Substitutions in a minibinder against a GreA/GreB C-terminal domain protein

The target is a transcription elongation factor GreA/GreB C-terminal domain-containing protein from Bacillaceae.

Target sequence: MSHKSYFAEQLQLIDTNFQELKSLYLSSTPLKERDQNFLSSYINELKSYLDIEVSGPIPKVFIGTKVTVMFDGDDDTEDYYICLPKQSDPDAGCISFLSPVGRQLLLRKVDDNVLLNTPAGSLPVTIKSITFAENLILQR

Starting binder sequence: GEEIRRVKIKGEEIEFTELQYRLSRKLMLNPEAVPEEDLIKFLAFLREQAEKYKGNPKLYKYFLQAIKNLEEYIEERRNQ

Co-folded model of the target and the binder:
């Protein structure tokens, strides 16, 4: 399955389940961070990616991507596989796009500096790479 | 047993018990799975770290921000 085919199927899935996913977003996102347009903004960005004629690197963090971050002031990196809520397995690095880390990485680009505000602390990171999460699919 | 895990924060190695480390990971990745009792225990851990590292400005500031984040999370969760 090509990367574009996967994301086209994801778009259809999100459209079909839009109200359920929006409800989950609102209930899991702190009041100060809530954006009523969060999911529609995601859809628009996904459509823009699907409209690109020549396939290149994945331009932004999407659900179904492996995101490598580097913690500022440190050479250590960590991989997060961004997934739908029902696919979450945090011990395997598979995190929901609705988790604190997943939400704040979504739609970011390689080389973005992001301050991850979480209940455990505030962690400045830099996004080093965004790739298709084939290992997440195969680990099932 | 209880094993100690060393986590690098602001250039220093901070000691976590395995339980504390697992709680910190849950709070980053799926905080709704953490019972309030464990949120309170982790908050106490953060306060102990802030006091321990009061003489290190970067670590002190980091732990104060973490305390603030967790306190705000607990308050919001209680109001849901």
């Amino acid at each position: 399955m090509s990367h574009k085919s996967y994301f086209a199927e994801q778009l259809q899935l999100i459209d079909t389940n839009f109200q359920e996913l929006k409800s989950l977003y609102l209930s899991s996102t702190p009041l100060k961070e809530r954006d009523q347009n969060f999911l529609s903004s995601y859809i628009n960005e996904l459509k823009s990616y699907l409209d690109i004629e020549v396939s290149g690197p994945i331009p932004k963090v999407f659900i179904g991507t492996k995101v490598t971050v580097m913690f500022d002031g440190d050479d250590d990196t960590e991989d997060y596989y961004i997934c739908l809520p029902k696919q979450s397995d945090p011990d395997a690095g598979c995190i929901s796009f609705l988790s604190p880390v997943g939400r704040q990485l979504l739609l970011r680009k390689v080389d973005d500096n992001v301050l991850l505000n979480t209940p455990a602390g505030s962690l400045p990171v830099t996004i080093k790479s965004i790739t298709f999460a084939e290992n997440l699919i195969l680990q099932r | 047993g209880e094993e100690i895990r060393r986590v690098k924060i602001k250039g220093e190695e901070i000691e976590f018990t395995e339980l504390q480390y697992r709680l910190s990971r849950k709070l980053m990745l799926n905080p709704e799975a953490v019972p309030e009792e464990d949120l309170i225990k982790f908050l106490a851990f953060l306060r102990e770290q802030a006091e321990k590292y009061k003489g290190n400005p970067k670590l002190y500031k980091y732990f104060l921000q973490a305390i603030k984040n967790l306190e705000e999370y607990i308050e919001e969760r209680r109001n849901q």

All structures and effects described here are computed predictions, unverified by experiment.

The starting binder is the template, the design to beat. What happens when leucine 27 goes to phenylalanine and leucine 29 to threonine? In the binder's first helix, Leu27 rests on the target's Pro119 and Ala120, and Leu29 on its Tyr80, Pro90, Ile95 and Val101.

Result: The pair is predicted to be very damaging, and the model cannot place the mutant reliably. The ring may crowd the target while threonine underfills a hydrophobic patch, but neither substitution can be blamed alone.

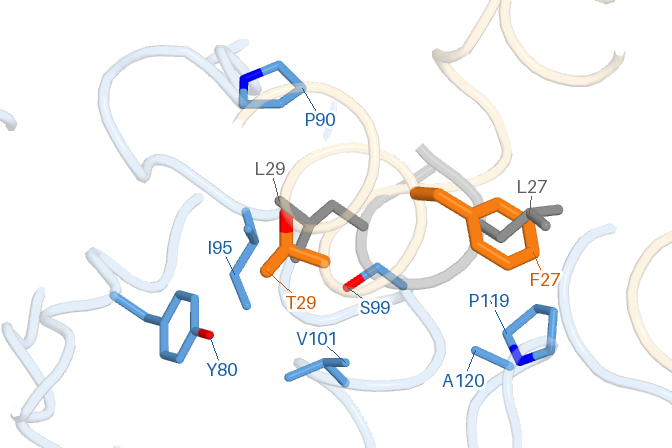
Leucine 27 to phenylalanine and leucine 29 to threonine near target Tyr80, Pro90, Val101 and Pro119, with old side chains gray, new ones orange and target residues blue. Only one of the repeated predictions is pictured each time, with dashes for its possible hydrogen bonds; the text goes by what most predictions agree on, which may be fewer bonds.

How does the binder respond to alanine 66 to glycine with tyrosine 73 to phenylalanine? Both lie in its third helix, where Ala66 grazes target residues Pro119 to Gly121 and Tyr73 leans on Pro119.

Result: Predicted binding is much weaker. Phe73 still meets Pro119 and binder Met28 gains target Phe71, but binder Glu76 loses target Pro30. Glycine may loosen the helix, or the lost hydroxyl may matter.

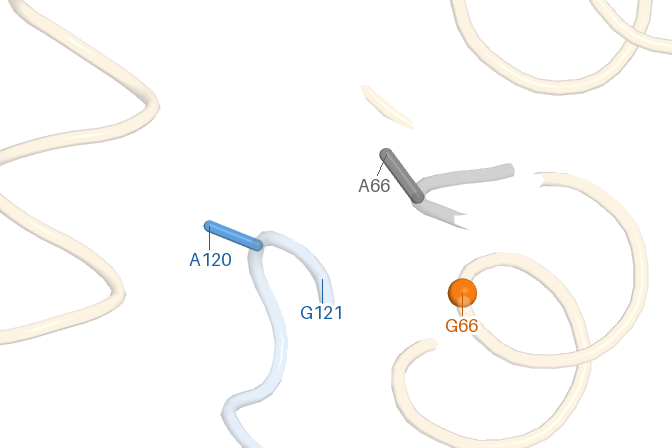
Alanine 66 to glycine beside target Ala120 and Gly121.

What does arginine 25 to lysine do? Arg25, in the binder's first helix, forms a salt bridge with target Glu78.

Result: This mutant is predicted to bind far worse. Lysine keeps the salt bridge, so the contacts do not explain the loss.

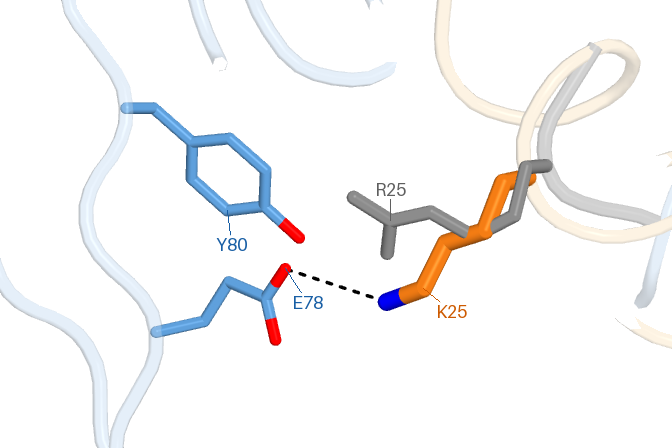
Arginine 25 to lysine near target Glu78 and Tyr80.

What is the effect of methionine 28 to serine? This first-helix residue lies against the target's Val101, Thr118 and Leu123, and its backbone hydrogen-bonds to that of Val101.

Result: The substitution is predicted to be strongly deleterious, with no dependable bound arrangement. Serine could offer the same backbone bond, so the missing hydrophobic side chain is the likelier cause.

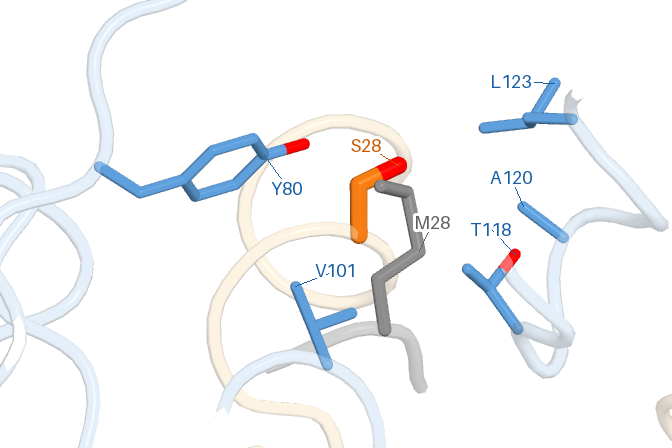
Methionine 28 to serine among target Val101, Thr118 and Leu123.

What follows from arginine 25 to glutamate? It reverses the charge of the binder residue paired with target Glu78.

Result: The reversal is predicted to be tolerated, with no clear gain, and the template stays. Glu25 makes no lasting target contact, which suggests the salt bridge is dispensable and leaves the lysine result unexplained.

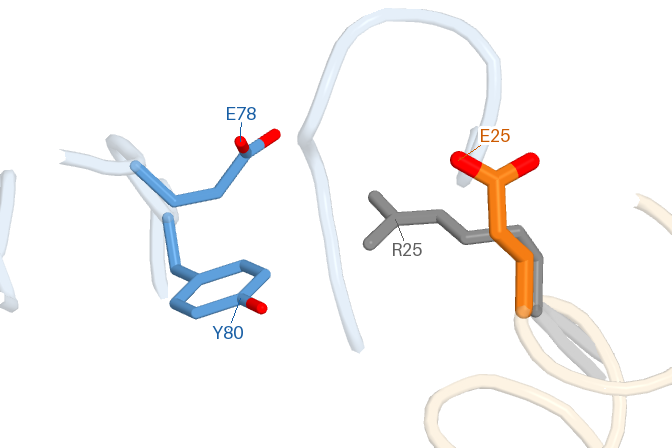
Arginine 25 to glutamate near target Glu78 and Tyr80.

How does leucine 70 to methionine fare? Leu70, in the binder's third helix, presses against target Pro119.

Result: Much weaker binding is predicted, although methionine still reaches Pro119. Leucine's compact, branched shape may fit better than a longer, flexible chain.

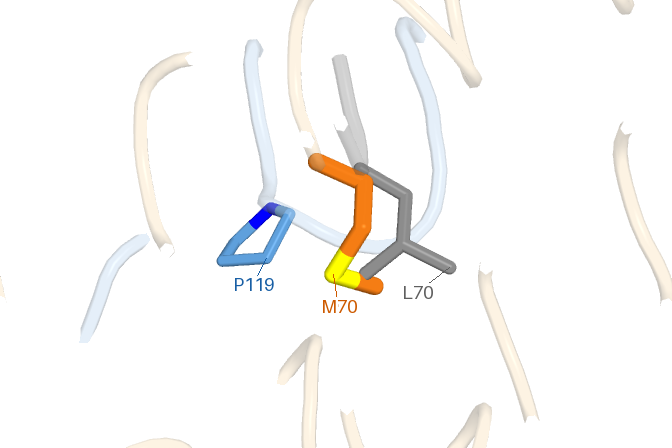
Leucine 70 to methionine beside target Pro119.

What happens with lysine 10 to histidine and leucine 27 to tryptophan? Lys10, in a binder loop, only brushes target Pro124, while Leu27 sits on target Pro119 and Ala120.

Result: The mutant is predicted to bind far worse, and its placement is uncertain. Crowding by a large ring at 27 is plausible, though that substitution is not tested alone.

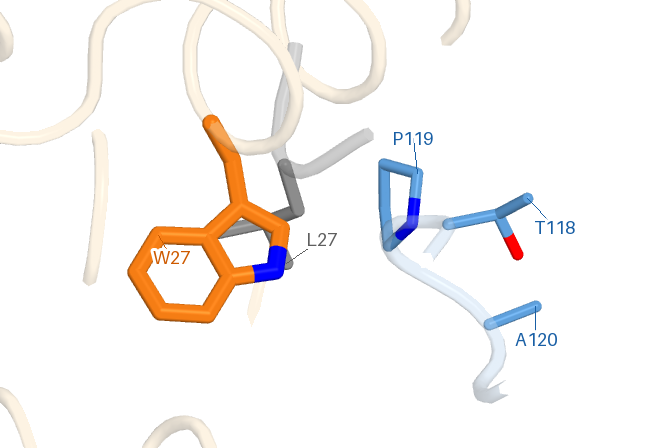
Leucine 27 to tryptophan near target Thr118, Pro119 and Ala120.

What does asparagine 30 to lysine do? Asn30, in the loop after the binder's first helix, makes only glancing contact with target Pro90.

Result: Lysine is predicted to be advantageous, and this mutant becomes the template. Lys30 now lies against Pro90, probably because its long hydrocarbon stem can cover a ring that asparagine hardly reaches.

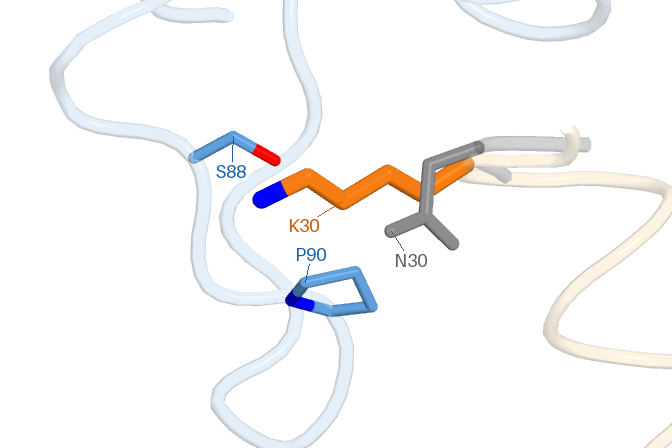
Asparagine 30 to lysine near target Ser88 and Pro90.

What is the effect of tyrosine 62 to arginine? Tyr62, in the binder's third helix, rests on target Leu123.

Result: Predicted binding falls sharply. Arg62 only skims target Ser122 and Leu123, and binder Asn69 gains packing and a backbone hydrogen bond at target Gly121. These apparently cannot replace an aromatic face against leucine.

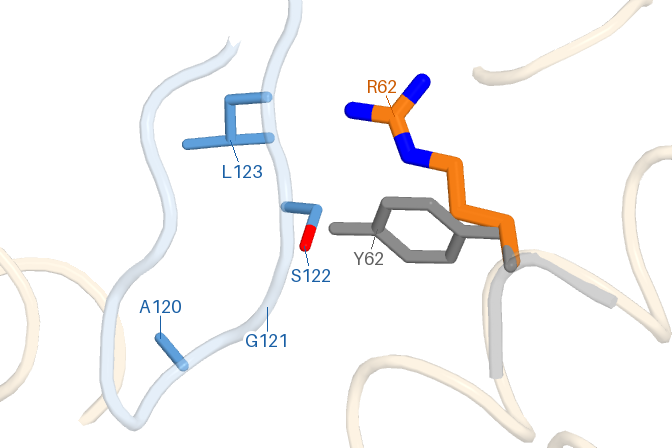
Tyrosine 62 to arginine near target Ser122 and Leu123.

What follows from glycine 55 to histidine? Gly55 lies in a binder loop with no regular target contact.

Result: The substitution is predicted to be neutral and is not kept. Histidine also stays clear of the target, which probably explains the indifference.

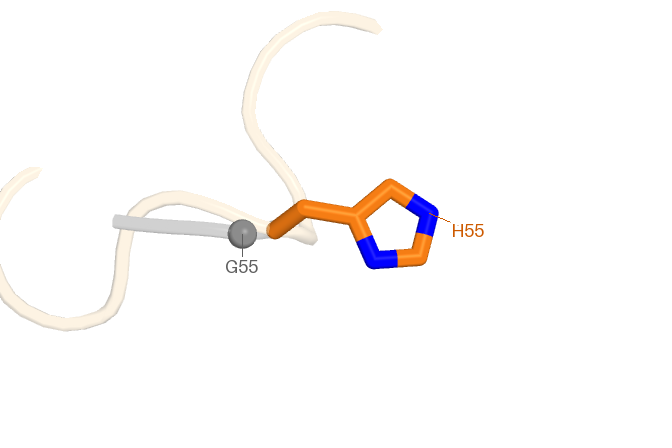
Glycine 55 to histidine, with no target residue near enough to draw.

How does leucine 70 to phenylalanine fare? It replaces a binder side chain that meets target Pro119.

Result: The ring is predicted to be very damaging, leaving no trustworthy complex. Taken with methionine, it suggests that this position needs leucine's shape as well as its hydrophobicity.

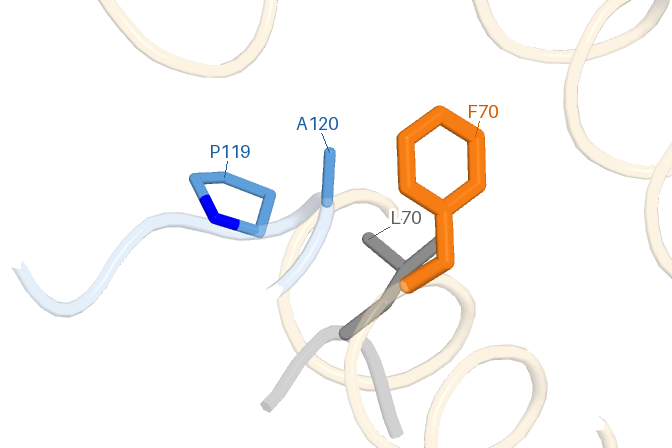
Leucine 70 to phenylalanine near target Pro119 and Ala120.

What happens when alanine 66 goes to phenylalanine? The binder's Ala66 lightly touches the target loop at Pro119, Ala120 and Gly121.

Result: Far worse binding is predicted, with no settled position for the binder. The loop probably passes too close to admit a ring.

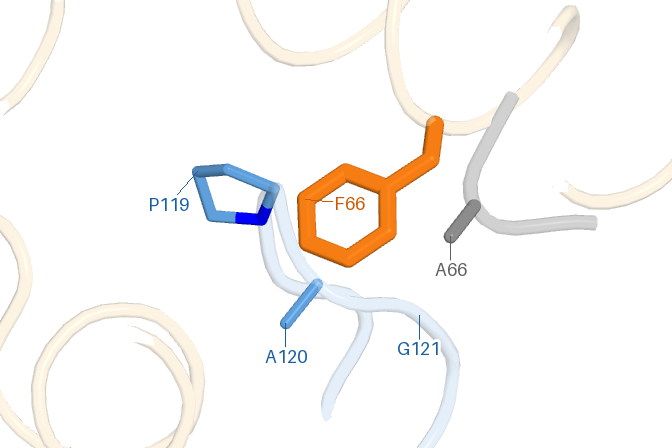
Alanine 66 to phenylalanine beside target Pro119, Ala120 and Gly121.

What do arginine 22 to asparagine and serine 24 to lysine do together? In the binder's first helix, Arg22 has no persistent target contact and Ser24 grazes target Ala120.

Result: Predicted binding is stronger, and both substitutions enter the template. Their own contacts are essentially unchanged, but binder Arg25 gains a hydrogen bond to the backbone of target Pro90. The benefit may be indirect and cannot be assigned to either one.

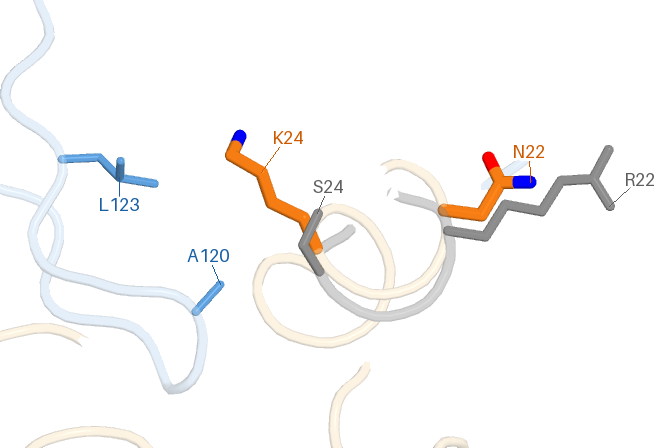
Arginine 22 to asparagine and serine 24 to lysine, with target Ala120 and Leu123.

What is the effect of lysine 10 to leucine? In this template, the binder's Lys10 has no sustained target contact.

Result: Leucine is predicted to be neutral, so the template stands. Leu10 reaches target Pro124, and binder Tyr62 adds target Gly121 and Ser122. However, binder Met28 loses target Leu123, and binder Lys68 nears the like-charged target Lys32, so gains and losses may cancel.

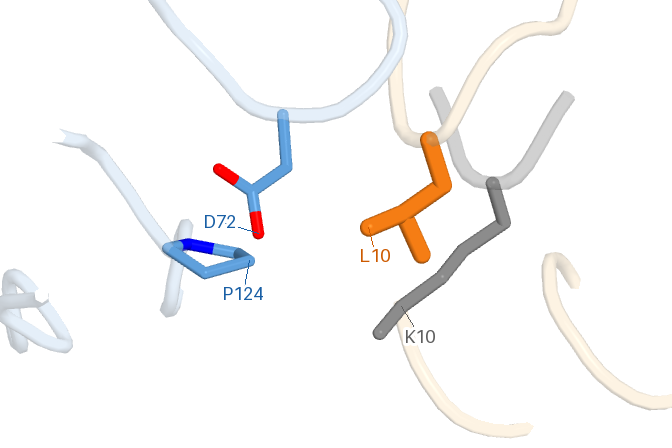
Lysine 10 to leucine near target Asp72 and Pro124.

How does arginine 25 to lysine fare in the present template? The binder's Arg25 now engages both Glu78 and the Pro90 backbone of the target.

Result: Here lysine is predicted to be tolerated, without improvement, and is not adopted. It trades those contacts for a salt bridge with target Asp91. The contrast with its earlier result suggests that the effect depends on neighboring binder residues.

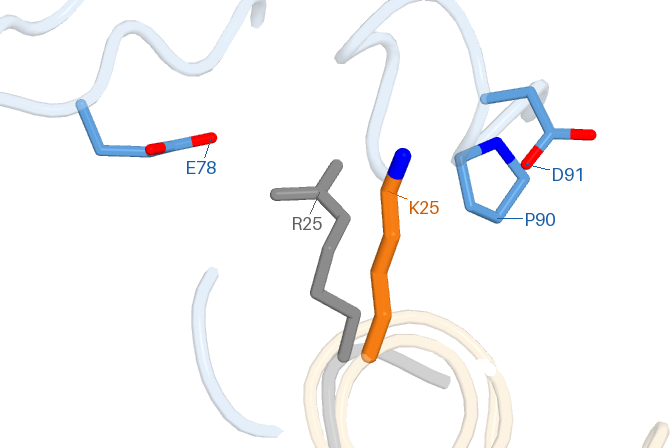
Arginine 25 to lysine near target Glu78, Pro90 and Asp91.

What follows from tyrosine 62 to lysine with glutamate 72 to arginine? In the binder's third helix, Tyr62 covers target Leu123 and Glu72 forms a salt bridge with target Lys32.

Result: The pair is predicted to be strongly deleterious, and no reliable complex emerges. Losing the ring at 62 and setting a positive charge opposite Lys32 could each contribute.

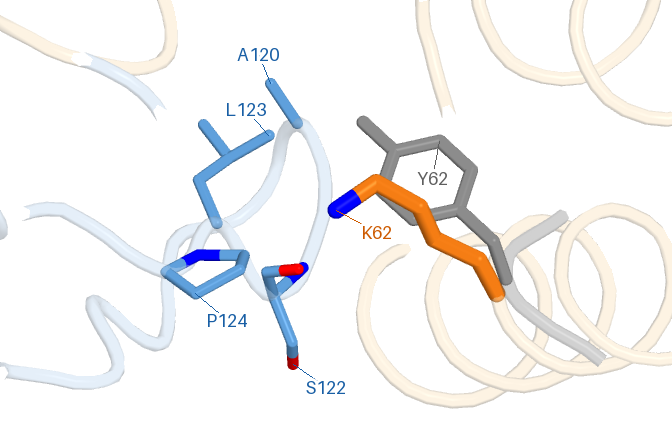
Tyrosine 62 to lysine, laid onto the template's pose, near target Ser122 and Leu123.

What does leucine 27 to arginine do? The binder's Leu27 lies against target Pro119 and Ala120.

Result: This mutant is predicted to bind much worse and cannot be positioned with confidence. Like the rings tried here, arginine is larger than leucine, and it also brings charge to a nonpolar surface.

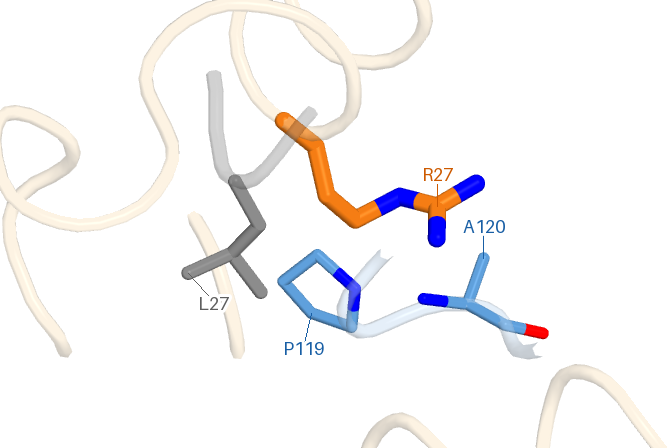
Leucine 27 to arginine beside target Pro119 and Ala120.

The best design carries asparagine 30 to lysine, arginine 22 to asparagine and serine 24 to lysine. It is predicted to bind better than the starting binder, with a confidently modelled interface.

Final binder sequence: GEEIRRVKIKGEEIEFTELQYNLKRKLMLKPEAVPEEDLIKFLAFLREQAEKYKGNPKLYKYFLQAIKNLEEYIEERRNQ

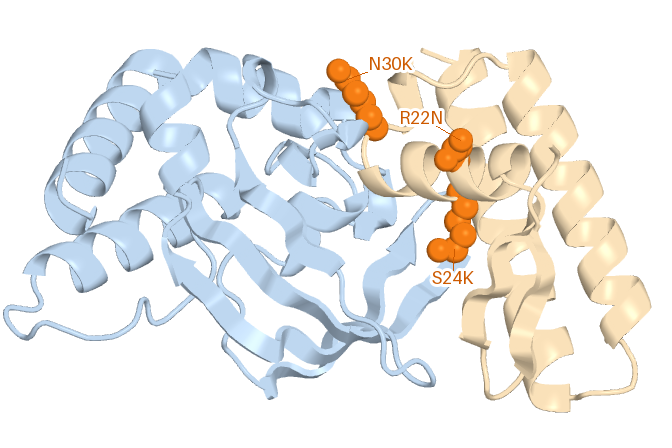
The final complex, with the target pale blue, the binder pale orange and side chains that differ from the start as orange spheres.

The predictions favor a close hydrophobic fit around the target's Pro119 loop, with leucines at binder positions 27 and 70 and a small alanine at 66. They also favor binder Met28 against target Val101, Thr118 and Leu123, an aromatic residue at 62 against Leu123, and lysine at 30 over target Pro90. Asn22 and Lys24 are favored as a pair.

Binder Leu29 on the target's Tyr80 patch, Tyr73 on Pro119 and Glu72 opposite Lys32 seem worth keeping, though each is changed only in combination. Binder Pro31, Phe42 and the hydrogen-bonding Asn69 also line the interface but are untested. Positions 10 and 55 show some freedom, and 25 depends on context. The predictions argue against added bulk at 27, 66 or 70, a small polar residue at 28, and positive charge at 62.